A binder for this site faces a mixed surface, where greasy side chains lie among charged groups and exposed loop backbone. Covering the greasy parts is generally favorable, but polar groups that lose their water need new partners.

The target is a tetratricopeptide repeat protein from Pseudoalteromonas: MIKGCLIGICGLITLNTTTAYAEDMEMDFIKNEVEISFQQYKDGSIESGIYALESLARLLNQAESSSVRAELGPNILAFTYIRIGLLHEKLGNSLTAEPFFAAAQQNLNKEFSAEKVTVNELKSMVKQLDEMSI

The starting design is a helical minibinder of 85 residues: MDIKEFFKSVLKKLKKARKEIKKAKKKKDKDLVLYLFRAAVIQLLDAILEIFRKAKKEGVDDKEVKKYIKKLIKELKKAKKVAKN

Every complex here is modeled, and every binding outcome is a prediction, not a measurement. Each trial mutates the incumbent, the best binder so far, and is compared with it.

## Trial 1: Position 34

Problem: Binder L34, in helix 2, rests against the target's last residue, I134. Is L to V at position 34 likely to gain or lose affinity?

Solution: It is likely to gain, and becomes the incumbent. Valine only grazes I134, while binder V41 picks up target S133 and binder F52 loses target M125. These shifts do not clearly explain the gain.

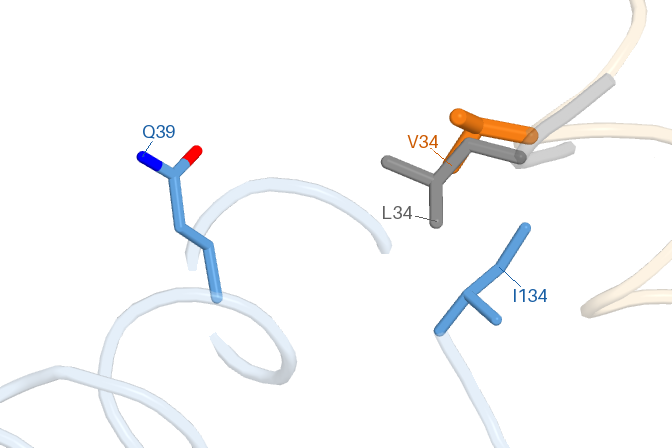
L to V at position 34 beside target Q39 and I134, with the old side chain gray, the new one orange and target residues blue. The close-ups each come from a single predicted structure, whose polar contacts are dashed; a bond that most other predictions lack is treated as absent in the text.

## Trial 2: Position 38

Problem: Binder R38, in helix 2, lies against target F38 and hydrogen-bonds to the I134 backbone. What happens to binding with R to K at position 38?

Solution: It likely goes down, so the incumbent stays. The variant finds no reliable placement. At this stage, the interface may depend on arginine's broad hydrogen-bonding tip.

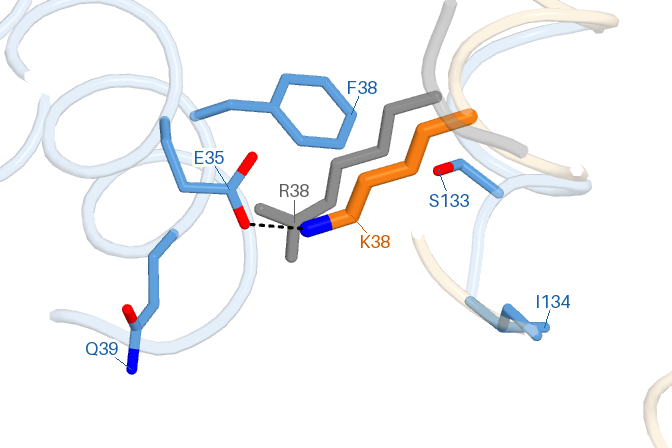
R to K at position 38, with target E35, F38, Q39, S133 and I134.

## Trial 3: Position 84

Problem: Binder K84, ending helix 3, brushes target I134. May I ask whether K to L at position 84 is bad news for binding?

Solution: No, the prediction is good news, and leucine is kept. It too only brushes I134, and binder K56 loses target K116. A nonpolar neighbor may suit I134, though the contacts show little.

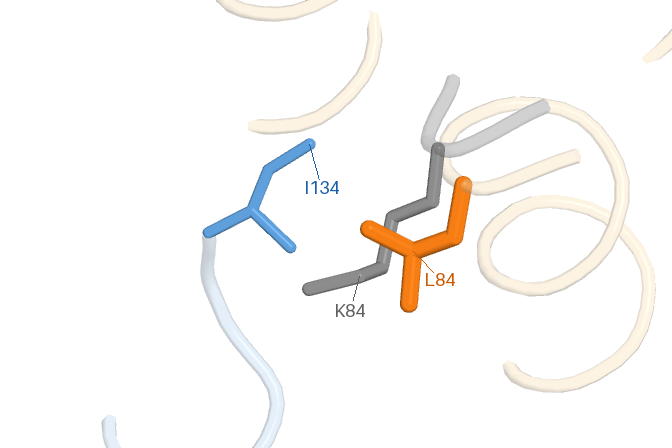
K to L at position 84, with target I134.

## Trial 4: Position 41

Problem: Binder V41, in helix 2, touches target L129 and S133. Assess whether V to F at position 41 is likely to gain or lose affinity.

Solution: It is likely to lose a great deal, and is discarded. No dependable complex emerges, perhaps because a rigid ring cannot bend to fit here.

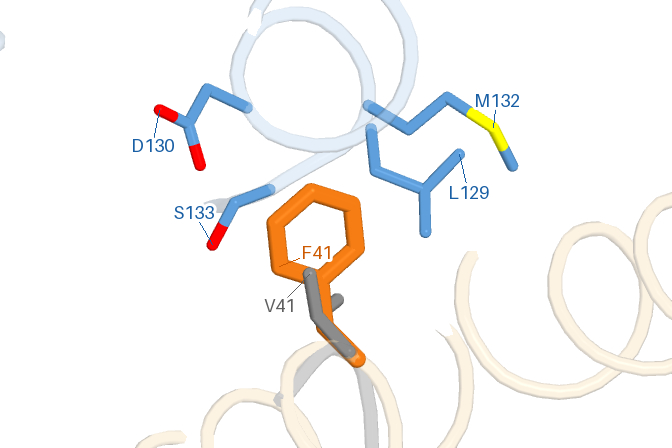
V to F at position 41, overlaid on the earlier pose, with target L129, D130, M132 and S133.

## Trial 5: Position 45

Problem: Binder L45, in helix 2, nestles against target F79, M125, V126 and L129. What happens to binding with L to F at position 45?

Solution: It likely goes down, and leucine stays. Phenylalanine meets the same partners. Binder F52 gains target E121, but binder R38 and V41 lose packing, so the ring may unsettle its neighbors without offering enough in return.

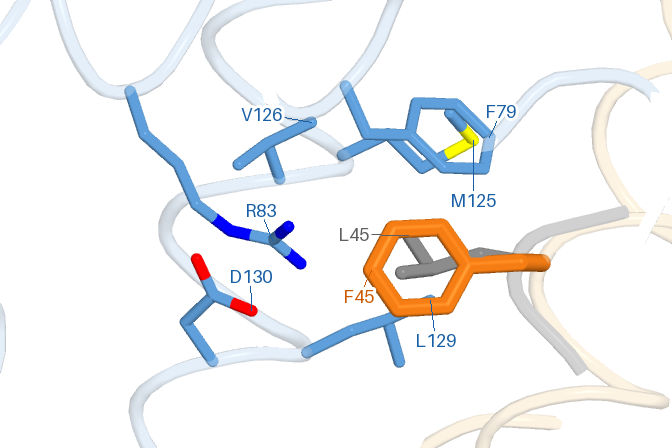
L to F at position 45, with target F79, R83, M125, V126, L129 and D130.

## Trial 6: Position 37

Problem: Binder F37, in helix 2, covers the target's tail, M132, S133 and I134. Is F to E at position 37 bad news?

Solution: Yes, the prediction is very bad news, and the mutation is dropped. The binder's placement becomes uncertain. A carboxylate is probably a poor substitute for a ring against methionine and isoleucine.

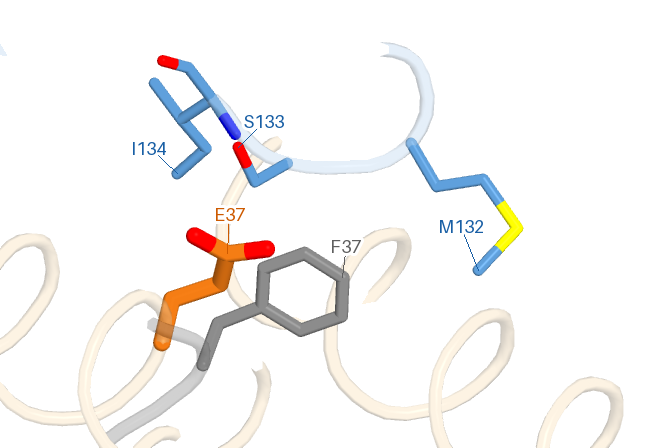
F to E at position 37, with target M132, S133 and I134.

## Trial 7: Positions 46, 49 and 80

Problem: In binder helix 2, D46 touches target P74 and F79 and hydrogen-bonds to N75, while L49 contacts N75, F79, F112, V117 and M125. In helix 3, K80 lies on target M132 and bonds to its backbone. Are D to E at position 46, L to V at position 49 and K to Y at position 80 together likely to gain or lose affinity?

Solution: They are likely to lose heavily, so the incumbent stands. No trustworthy complex forms, and no single mutation can be blamed.

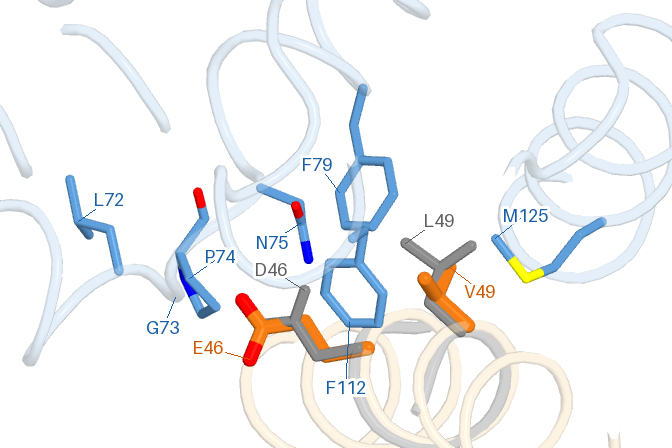
L to V at position 49 and D to E at position 46, overlaid on the earlier pose, with target residues including P74, N75, F79 and F112.

## Trial 8: Position 45

Problem: Binder L45 still sits against target F79, M125, V126 and L129. What happens to binding with L to Y at position 45?

Solution: It likely goes up, giving a new incumbent. Tyrosine keeps all but V126 and hydrogen-bonds to target R83 and D130, including the D130 backbone. Some neighboring packing is lost, while binder K56 gains a salt bridge to target E121. Since phenylalanine fared worse, the hydroxyl probably makes the difference by pairing with polar groups beside the greasy patch.

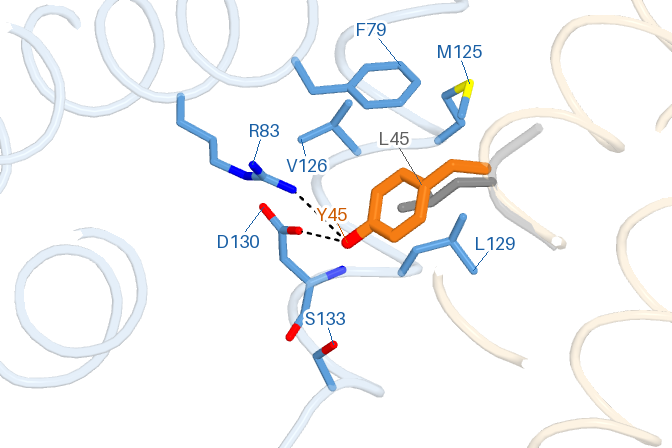
L to Y at position 45, with the old binder overlaid on the new pose and target residues including F79, R83, L129 and D130.

## Trial 9: Positions 41 and 46

Problem: Binder V41 touches target S133, and binder D46 touches P74 and hydrogen-bonds to N75. Are V to R at position 41 and D to E at position 46 bad news?

Solution: No, they are predicted to be good news, and both are kept. R41 lies along target M132 and S133 and bonds to the L129 backbone, despite approaching the like charge of R83. E46 adds G73 and a bond to the N75 backbone. Longer, flexible side chains may reach backbone partners better, though the credit cannot be divided.

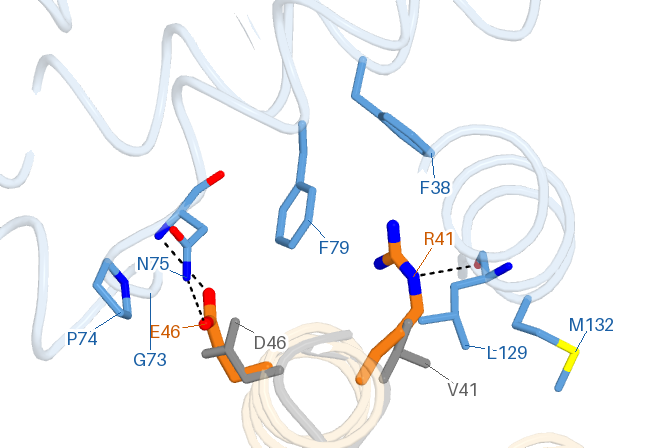
D to E at position 46 and V to R at position 41, with target residues including G73, N75, L129 and M132.

## Trial 10: Positions 57, 71 and 80

Problem: Binder K57 (helix 2) and K71 (helix 3) have no lasting target contact. Binder K80 touches target M132 and I134 and bonds to the E131 backbone. Assess the likely effect on affinity of K to R at position 57, K to E at position 71 and K to Y at position 80.

Solution: Affinity probably holds, and none is adopted. R57 and E71 remain unengaged. Y80 covers the tail and bonds to the S133 backbone instead, perhaps an even trade.

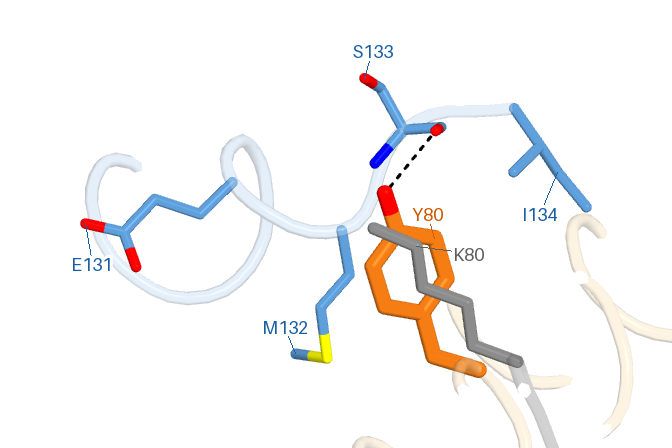
K to Y at position 80, with target E131, M132, S133 and I134.

## Trial 11: Positions 49, 59 and 80

Problem: Binder L49 contacts target N75, F79, L108, F112 and M125. Binder G59, in a loop, has no steady partner, and K80 holds the tail as before. What happens with L to V at position 49, G to K at position 59 and K to Y at position 80?

Solution: Binding likely goes up, and all three enter the incumbent. V49 meets target F79 and L122, K59 stays unengaged, and Y80 covers M132 through I134, bonding to the S133 backbone. No mutation is isolated. V49, Y80 and the inherited E46 fared badly together in trial 7, so their value apparently depends on the surrounding residues.

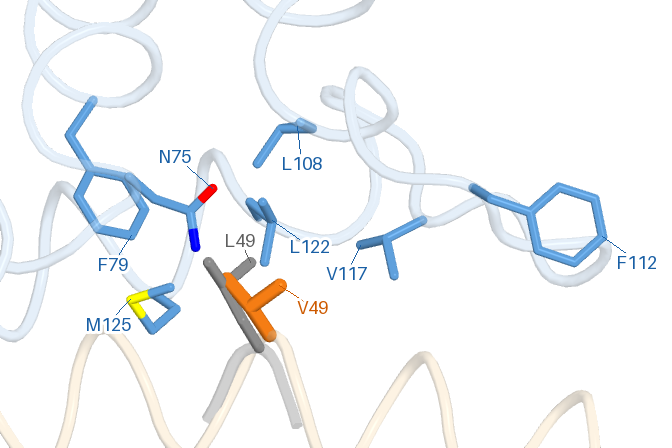
L to V at position 49, with target residues including F79, L108, L122 and M125.

## Trial 12: Position 34

Problem: Binder V34 now rests on target I134. Is V to I at position 34 bad news?

Solution: It is predicted to be neither good nor bad, so valine stays. Isoleucine meets the same residue, and its extra carbon seems to add nothing.

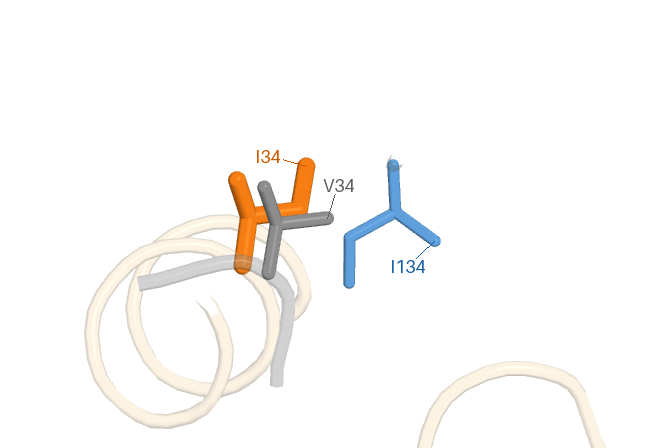
V to I at position 34, with target I134.

## Trial 13: Position 66

Problem: Binder K66, in helix 3, makes no steady target contact. Is K to E at position 66 likely to gain or lose affinity?

Solution: It is likely to lose greatly, and is rejected. E66 is equally unengaged, while binder R53 gains target F112 and binder L84 loses I134. These contacts do not explain the drop; a longer-range effect of reversing the charge is one possibility.

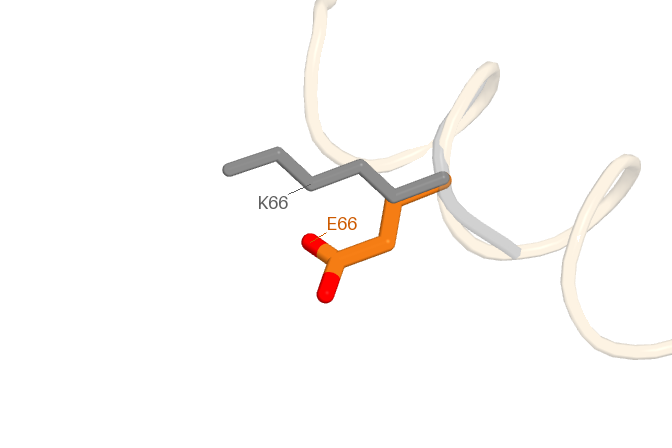
K to E at position 66, with the old binder overlaid on the new pose and no target residue close enough to draw.

## Trial 14: Positions 52 and 57

Problem: In binder helix 2, F52 contacts target V117, E121 and L122, and K57 touches E115. What happens to binding with F to Y at position 52 and K to R at position 57?

Solution: It likely stays put, as does the incumbent. Y52 keeps its partners and bonds to the E121 backbone, while R57 loses E115. The new bond may merely replace one to water.

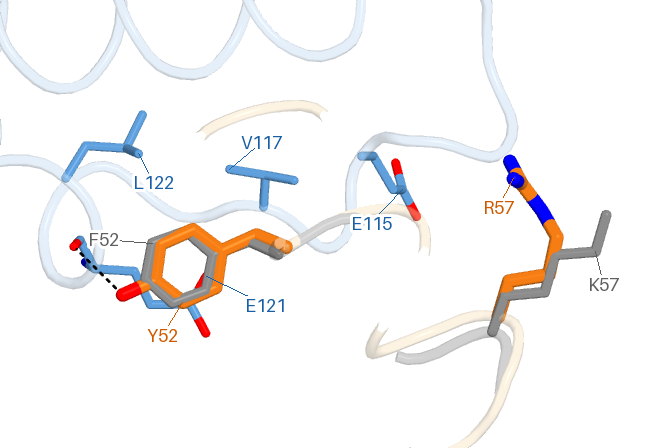
F to Y at position 52 and K to R at position 57, with target E115, V117, E121 and L122.

## Trial 15: Positions 34, 37 and 41

Problem: Binder V34 touches target I134, and F37 covers M132 and I134. Binder R41 lies against target F38 and L129 and bonds to the M132 backbone. Are V to L at position 34, F to L at position 37 and R to L at position 41 bad news?

Solution: Yes, very bad news is predicted, and all are discarded. No convincing placement remains. Losing the ring or arginine's bond could matter, but the causes cannot be separated.

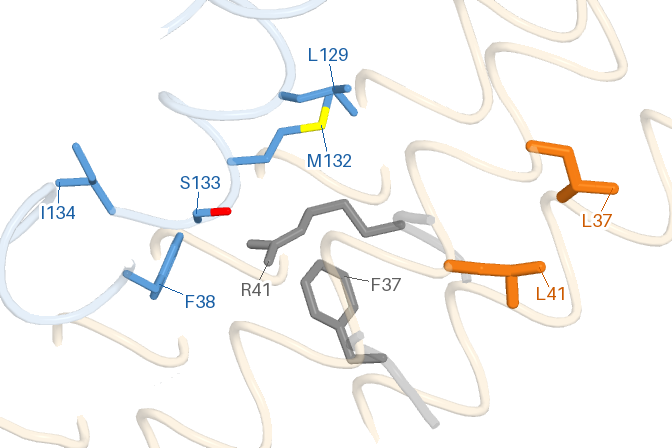
R to L at position 41 and F to L at position 37, with target F38, L129, M132, S133 and I134.

## Trial 16: Position 77

Problem: Binder K77, in helix 3, leans on target M132. Assess whether K to Q at position 77 is likely to gain or lose affinity.

Solution: It is likely to lose sharply, so lysine stays. Glutamine has no steady partner, and packing shifts along binder helix 2, with R41 losing target L129 and Y45 losing M125. Lysine's long carbon stem, or its charge, may help seat the binder.

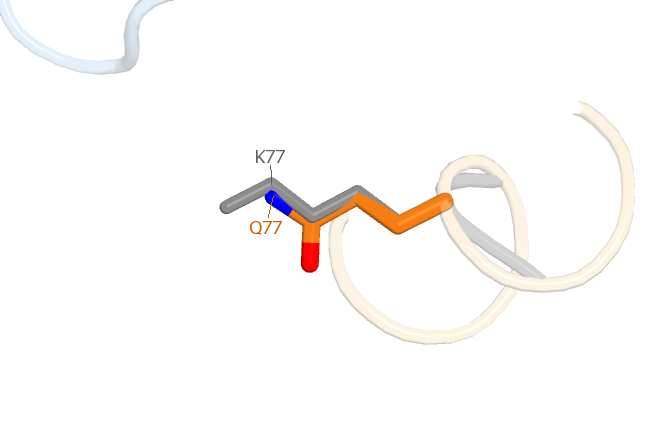
K to Q at position 77, with the old binder overlaid on the new pose and no target residue close enough to draw.

## Trial 17: Position 38

Problem: Binder R38 now forms a salt bridge with target E35 and bonds to the I134 backbone. What happens to binding with R to K at position 38?

Solution: It likely stays put, and arginine remains. Lysine keeps the salt bridge and touches I134, though binder Y80 and L84 lose that residue. Unlike in trial 2, the interface now includes the E35 pairing, which either positive side chain can apparently supply.

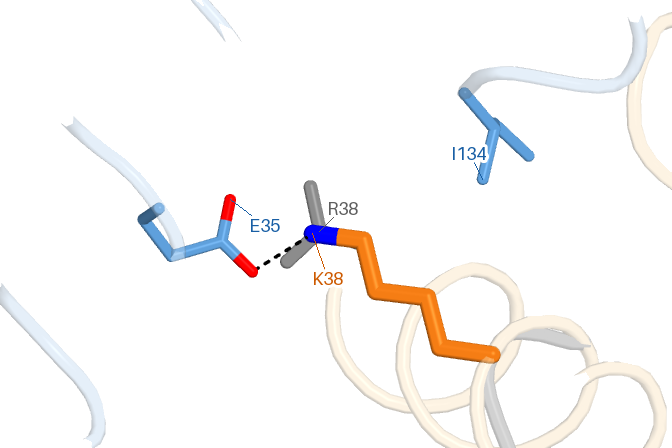
R to K at position 38, with target E35 and I134.

## Trial 18: Position 57

Problem: Binder K57 touches target E115. Is K to R at position 57, on its own, bad news?

Solution: The prediction is neither good nor bad, and lysine stays. Arginine also touches E115, suggesting that either long, positive side chain serves.

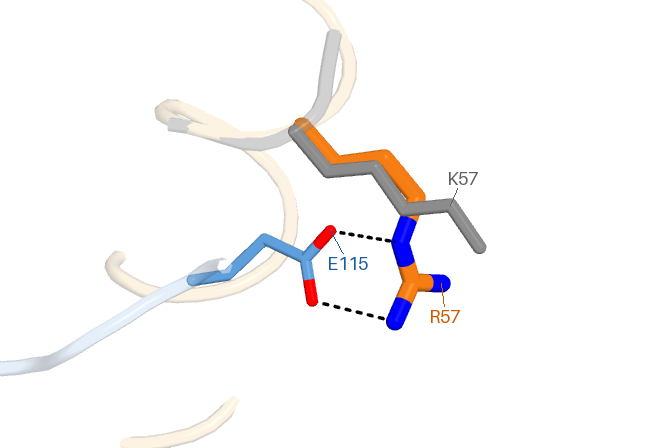
K to R at position 57, with target E115.

## What the target wants

The best design comes from trial 11. It has a confidently modeled interface and is predicted to bind far better than the start: MDIKEFFKSVLKKLKKARKEIKKAKKKKDKDLVVYLFRAARIQLYEAIVEIFRKAKKEKVDDKEVKKYIKKLIKELKKAYKVALN

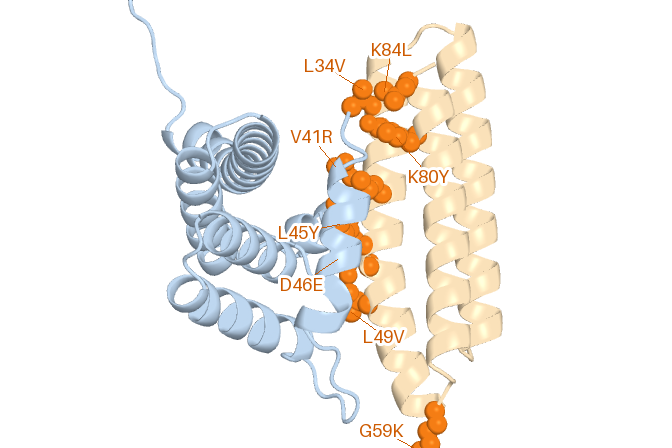
The final complex, with the target pale blue, the binder pale orange and side chains that differ from the start as orange spheres.

The predictions favor nonpolar packing with polar groups placed along its edges. At the center, binder Y45 covers target F79, M125 and L129 while bonding to R83 and D130. Hydrophobic binder residues at 44, 48, 49 and 52 extend the packing, and E46 engages the target loop at N75.

For the target's tail, M132 through I134, the predictions favor valine or isoleucine at binder position 34, phenylalanine at 37, lysine at 77 and leucine at 84. Binder R41 and Y80, each adopted alongside other mutations, add backbone hydrogen bonds, and a positive side chain at 38 pairs with target E35.

They disfavor phenylalanine at binder positions 41 and 45, glutamate at 37 and glutamine at 77. They also disfavor glutamate at 66, even though that position makes no steady contact with the target.